Engineer: The target is the ribosomal silencing factor RsfS from Gammaproteobacteria.

Target sequence: MTTDQLLQIVLLALDDGKGKDIKVIDVRKKTGIADFMVIASGTSERHVRSLADHVIEEAKNNEVQPLGVEGQGGGEWVLVDLGDVIVHVMKPQTREFYQLEKFWQADYSPLYAVAGAAR

Starting minibinder sequence: REELLETVEKMLEGFNKFPKGPARMLMRRFKMATERQLRELRRRGSGSREDRELDEAYREAIEIFERMIKQIEARQ

Modelled complex:
Amino acid sequence: MTTDQLLQIVLLALDDGKGKDIKVIDVRKKTGIADFMVIASGTSERHVRSLADHVIEEAKNNEVQPLGVEGQGGGEWVLVDLGDVIVHVMKPQTREFYQLEKFWQADYSPLYAVAGAAR
Amino acid sequence: REELLETVEKMLEGFNKFPKGPARMLMRRFKMATERQLRELRRRGSGSREDRELDEAYREAIEIFERMIKQIEARQ
């Protein structure tokens, strides 16, 4: 399965679950941990959990086992690690408070200098 | 290297604000990525002063991530 195929599975799952404000951030050249960060909002804690569960279910249906899931018991922020794609499902207030888009836009390139920039 | 460690410190400022679960997962992912950089440096490196300084910075960054992960796991 390609990263693009995985991304489409995630986006379809979030759309099917009526996730709001779905955003894809390409982090391939910003971090070394994933290719894409996907951030979506749920309208309530229950909706956030439901969206995350649906993403997990669809990934498994396509033979992708999550590498980790954090925050399932809450509903403020559920993080689903699918390897090349990391999915953040959050309430709008939590998403605004933590400013994840700003966090991922920061320059982390000094950590990854060996791959090309350190020569 | 100073820039590398400054980058880790900025990242930790963000993680310190995050809930335990997300912070732990992300720190582990960044630690692994940093370990990969160190392995690549040691595979390709010449032993130059720049390479030794970078090696030390990566080792320090990894220790910082390990320490923070243990702190999060031990949080009361």

Analyst: All structures and binding outcomes here are computed predictions, not measurements.

Engineer: My colleague thinks the binder mutant Met25Tyr binds more poorly than the starting design. Is that true?

Analyst: No, it is predicted to bind more strongly and becomes the incumbent. On binder helix 2, methionine lies against target Glu70, Leu79 and Asp81. Tyrosine keeps those contacts, reaches Gly68 and hydrogen-bonds to Asp81. A ring with a polar tip seems to suit this partly greasy, partly acidic surface.

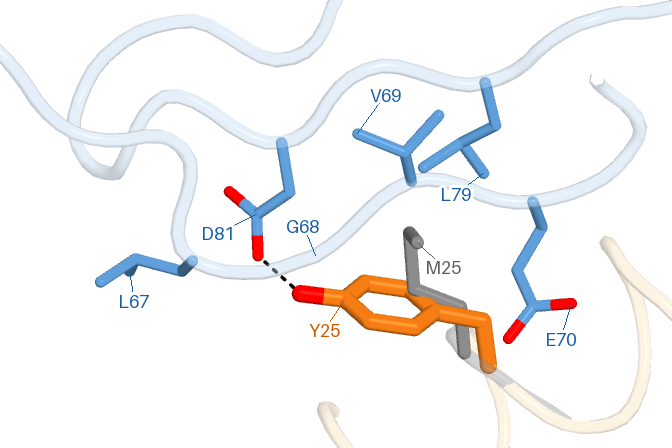
Met25Tyr, with the old side chain gray, the new one orange, and target residues including Gly68, Glu70, Leu79 and Asp81 blue. Only one of the repeated predictions is pictured each time, with dashes for its possible hydrogen bonds; some don't hold up in repeat predictions, and the text doesn't count them.

Engineer: Does Thr7Ala with Tyr25Thr compromise recognition of the target?

Analyst: Yes, predicted recognition suffers. On helix 1, Thr7 rests against target Tyr108, Pro110 and Leu111, whereas alanine only grazes that region. Thr25 hydrogen-bonds to target Glu70 but gives up Gly68 and Asp81. Either smaller side chain could be responsible.

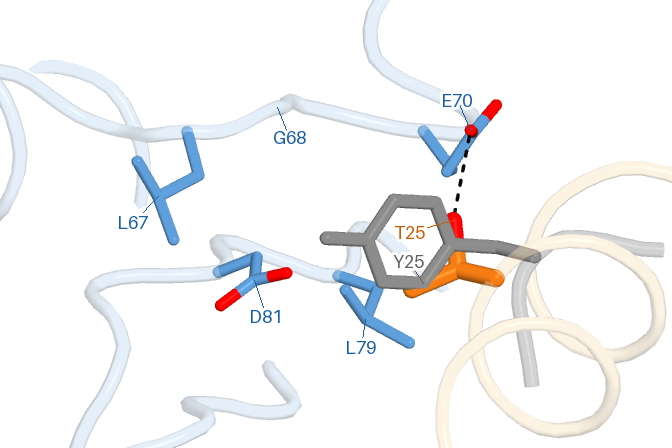
Tyr25Thr beside target Gly68, Glu70, Leu79 and Asp81.

Engineer: Is Arg1Pro with Gly14Pro likely to strengthen binding?

Analyst: Yes, the predicted gain is large, and both join the incumbent. Binder position 1 has no lasting target contact either way. On helix 1, Gly14 hardly reaches target Phe103, while proline settles against it, as binder Phe30 now does too. Covering that aromatic ring may explain the gain, though the mutations' effects are not separated.

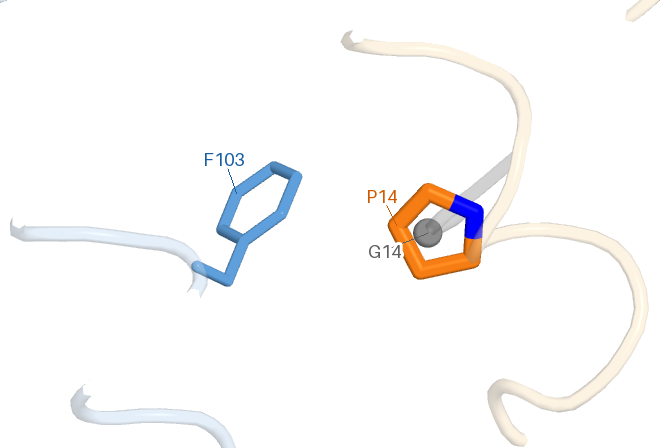
Gly14Pro beside target Phe103.

Engineer: Does Thr7Ala alone hurt binding?

Analyst: No, predicted binding is essentially unchanged, so the incumbent stays. Alanine keeps target Pro110 but loses Tyr108 and Leu111. This tolerance points toward Tyr25Thr as the cause of the earlier pair's decline.

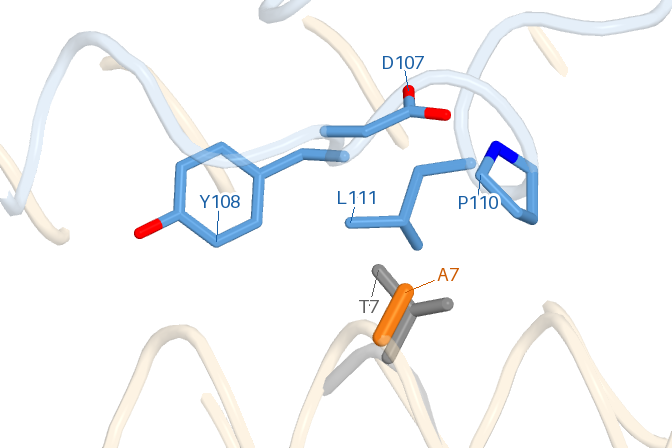
Thr7Ala near target Tyr108, Pro110 and Leu111.

Engineer: Is the effect of Met32Glu on affinity positive, negative or null?

Analyst: Null, by prediction, and it is not kept. Neither side chain at this helix 2 position steadily touches the target, so the added charge probably faces solvent.

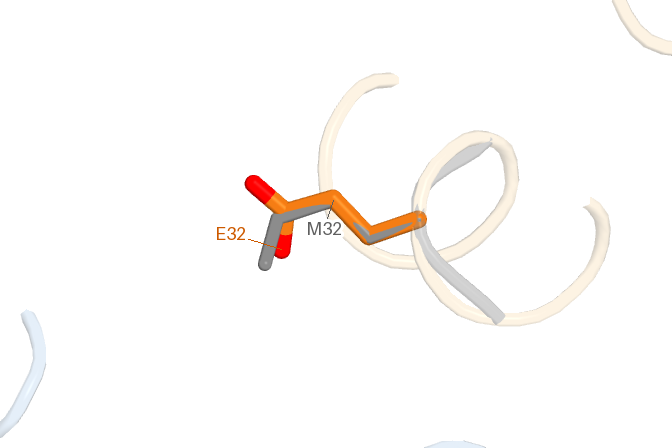
Met32Glu, with no target residue close enough to draw.

Engineer: My colleague expects Phe18Leu with Arg36Met to bind more poorly than the incumbent. Do you agree?

Analyst: Yes, predicted binding is far weaker. Phe18, in the loop after helix 1, nestles among target Trp77, Tyr98 and Phe103, and leucine loses Phe103. On helix 2, Arg36 hydrogen-bonds to the backbone of target Ala118 and touches Arg119, while methionine does neither. The lost aromatic packing, the lost polar contact or both may matter.

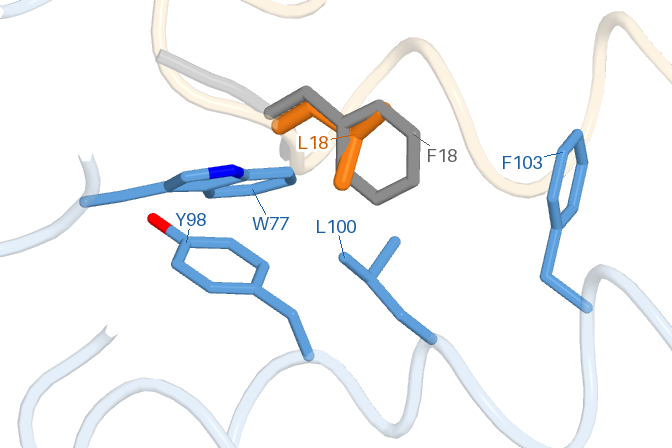
Phe18Leu among target Trp77, Tyr98, Leu100 and Phe103.

Engineer: Does Pro22Ile compromise recognition?

Analyst: No, modelled recognition is unaffected, and proline stays. Near the start of helix 2, it touches target Trp77. Isoleucine also reaches Glu70 and Leu79, but the extra contact brings no evident benefit.

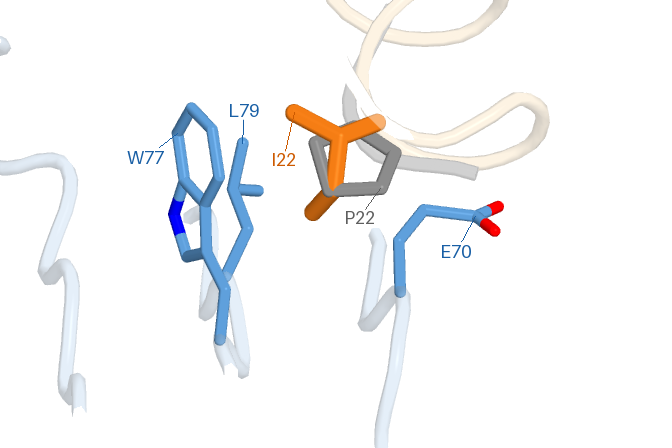
Pro22Ile beside target Glu70, Trp77 and Leu79.

Engineer: Is Tyr25Leu with Gln37Met likely to strengthen binding?

Analyst: No, the pair is predicted to weaken it. Leucine keeps tyrosine's packing partners but cannot hydrogen-bond to target Asp81. On helix 2, Met37 lies against target Tyr112 and Val114, without glutamine's bonds to the backbone of Ala113 and Val114. Nonpolar contact seems a poor substitute for hydrogen bonding at one or both sites.

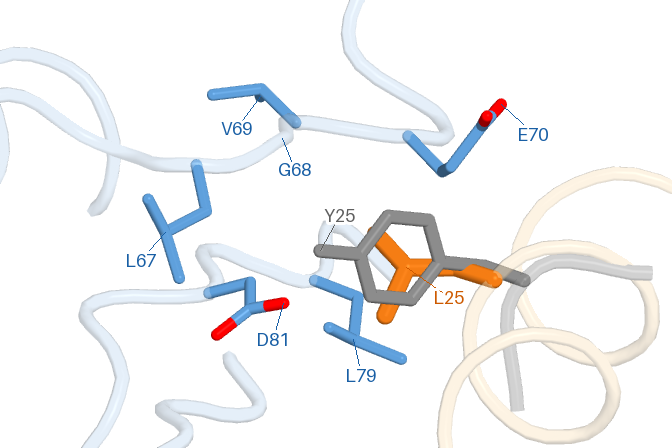
Tyr25Leu beside target Gly68, Glu70, Leu79 and Asp81.

Engineer: Does Lys10Arg hurt binding?

Analyst: No, computed binding is about the same, and lysine stays. It has no steady target partner from its place on helix 1, and arginine only brushes target Asp107, probably too lightly for the opposite charges to help.

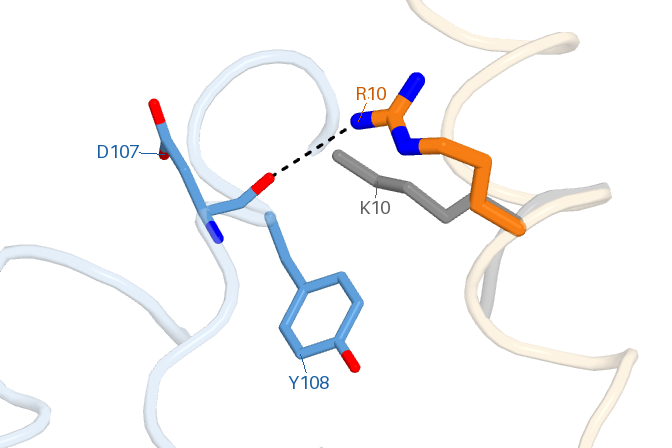
Lys10Arg near target Asp107 and Tyr108.

Engineer: Is the effect of Lys10Met with Glu40Asp positive, negative or null?

Analyst: Negative for predicted affinity. Met10 gains contact with target Tyr108. On helix 2, however, Glu40 lies against target Val114 and Ala117, and the shorter aspartate reaches neither. Binder Gln37 and Tyr58 also lose interactions with Val114. A looser hold on that target loop is plausible, though neither mutation is isolated.

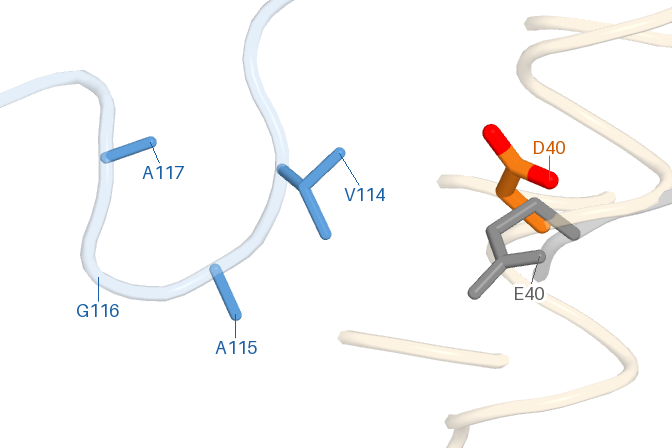
Glu40Asp beside target Val114 through Ala117.

Engineer: My colleague suspects Tyr25Thr alone binds more poorly than the incumbent. What is your opinion?

Analyst: The prediction agrees with your colleague. Threonine keeps target Leu79 and hydrogen-bonds to Glu70, but loses the Gly68 contact and the Asp81 bond. A hydroxyl alone apparently cannot replace tyrosine's reach and broad ring.

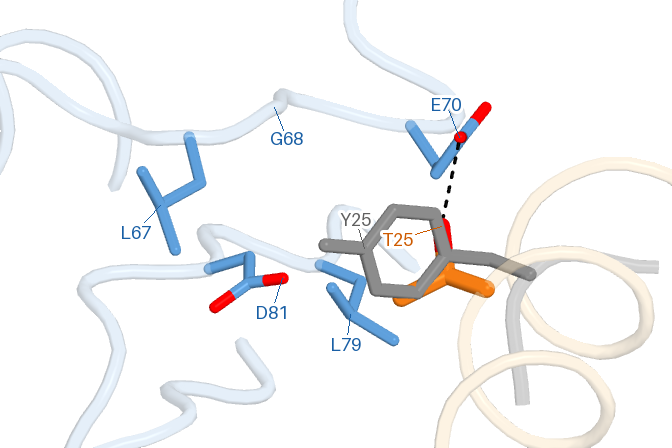
Tyr25Thr as a single mutation, near target Gly68, Glu70, Leu79 and Asp81.

Engineer: Does Ile64Leu compromise recognition?

Analyst: No, predicted recognition improves, and this mutant becomes the incumbent. Neither residue at this helix 3 position steadily touches the target, so contacts do not explain it. Leucine generally favors helices more than isoleucine does, which might support the binder's fold.

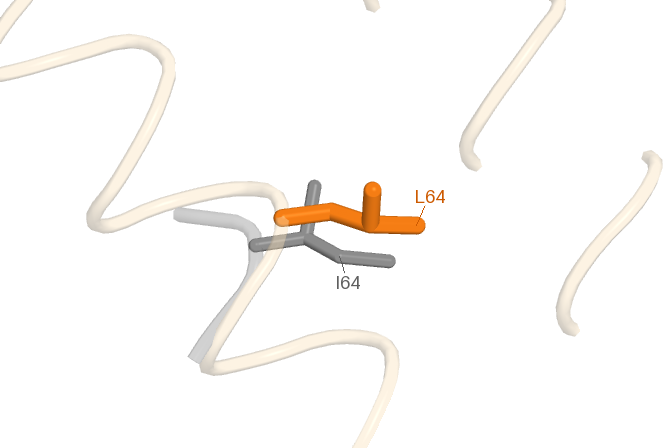
Ile64Leu, with no target residue close enough to draw.

Engineer: Is Thr34Trp likely to strengthen binding?

Analyst: No, it is expected to weaken it greatly. On helix 2, threonine scarcely meets target Leu111, while tryptophan presses against Leu111 and Val114. Yet binder Phe18 and Phe30 both lose target Phe103, and binder Val8 loses Leu111. The bulky ring may make its own contacts at the expense of more useful ones.

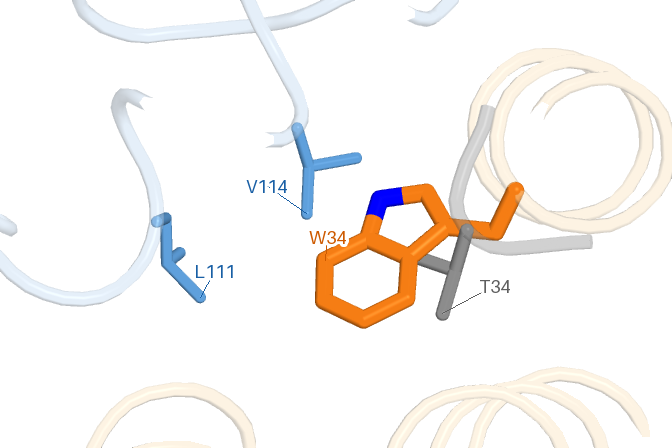
Thr34Trp beside target Leu111 and Val114.

Engineer: Does Phe15Asp hurt binding?

Analyst: Yes, predicted binding falls sharply. On helix 1, Phe15 sits against target Phe103, while aspartate finds no stable partner. The binder shifts on the target, and its Glu3 and Thr7 lose target Pro110. A short, charged side chain is probably ill suited to this hydrophobic patch.

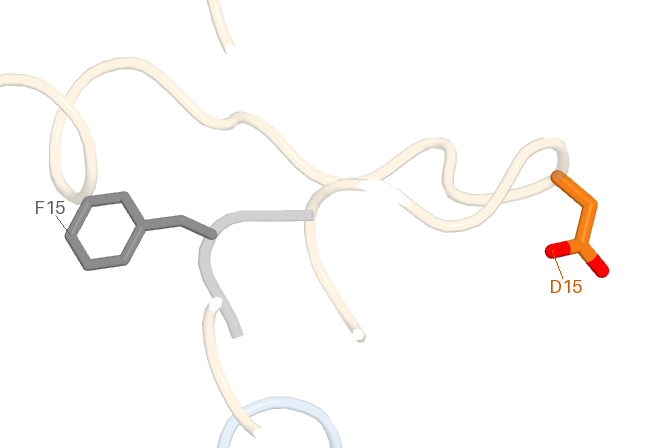
Phe15Asp, with the old binder laid onto the new pose and no target residue close enough to draw.

Engineer: Is the effect of Lys17Met with Gly21Asn positive, negative or null?

Analyst: Strongly negative, as modelled. On helix 1, Lys17 lies along target Tyr98, whereas methionine only skims Phe97. On helix 2, Gly21 hardly touches target Glu70, and asparagine sits against it. Losing the Tyr98 contact or crowding Glu70 could contribute, but these modest changes leave the size of the drop unexplained.

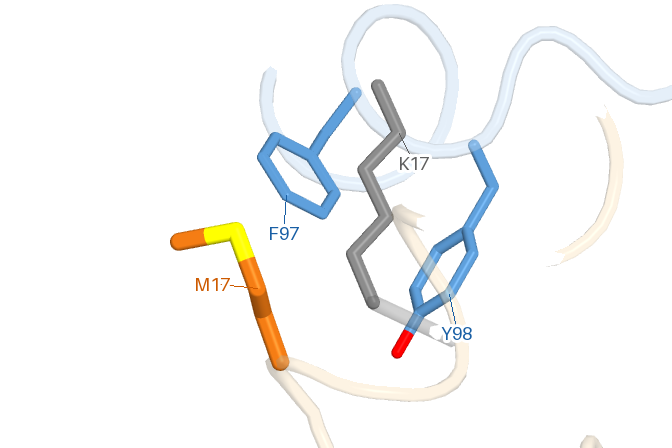
Lys17Met near target Phe97 and Tyr98.

Engineer: Is my colleague right that Met11Ile with Ser46Val binds more poorly than the incumbent?

Analyst: No, predicted binding is comparable, and neither is kept. On helix 1, Met11 touches target Phe103, Tyr108 and Leu111, while isoleucine retains only Tyr108. New contacts elsewhere, such as binder Phe65 against target Leu111, may compensate. Position 46, in a binder loop, makes no steady target contact either way.

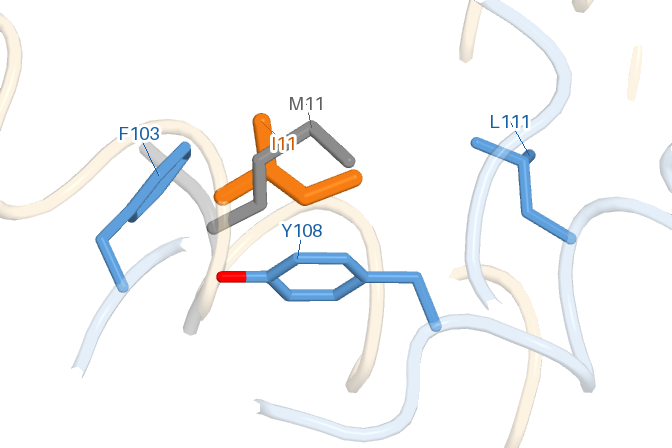
Met11Ile beside target Phe103, Tyr108 and Leu111.

Engineer: Does Lys17Tyr compromise recognition?

Analyst: No, predicted recognition is unaffected, and the incumbent stands. Tyrosine rests against target Tyr98 as lysine does, suggesting that this contact does not need a positive charge.

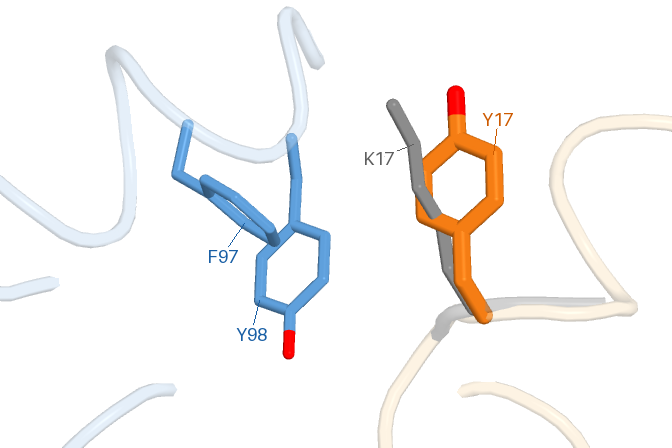
Lys17Tyr near target Phe97 and Tyr98.

Engineer: Which design is best overall?

Analyst: The one carrying Arg1Pro, Gly14Pro, Met25Tyr and Ile64Leu. It is predicted to bind far better than the start, and its interface is modelled with confidence.

Final sequence: PEELLETVEKMLEPFNKFPKGPARYLMRRFKMATERQLRELRRRGSGSREDRELDEAYREAIELFERMIKQIEARQ

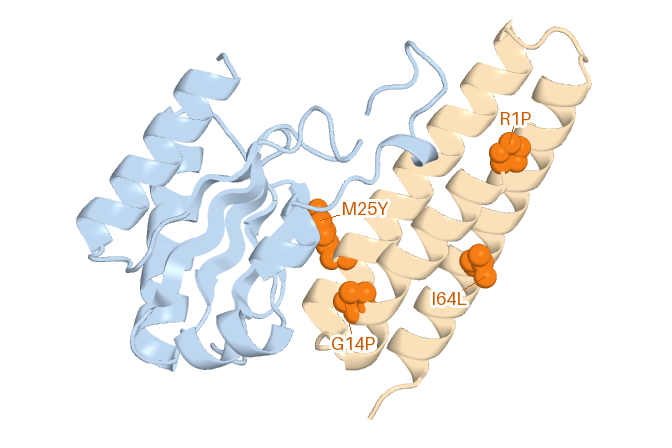
The final complex, with the target pale blue, the binder pale orange and the side chains that differ from the start as orange spheres.

Engineer: What does this target want from a binder?

Analyst: The predictions favor hydrophobic cover over target Phe103, supplied by binder Met11, Pro14, Phe15, Phe18 and Phe30, with Phe18 also reaching target Trp77 and Tyr98. Against the target's strands, they favor tyrosine at binder position 25, long enough to cover target Leu79 and hydrogen-bond to Asp81, which also forms a salt bridge with binder Arg29.

Along the target's C-terminal loop, the favored design has long polar side chains at binder positions 36, 37 and 40, with Arg36 and Gln37 bonding to the target backbone, though the evidence for these comes from paired mutations. Away from the interface, leucine is preferred to isoleucine at binder position 64. Positions 7, 10, 17, 22 and 32 tolerate the single mutations tried.

The predictions argue against aspartate at binder position 15, threonine at 25 and a bulky tryptophan at 34. They also disfavor the pairs that strip contacts from positions 36, 37 or 40, and Lys17Met combined with Gly21Asn. Added contact appears to be worth little if it disturbs the packing around target Phe103.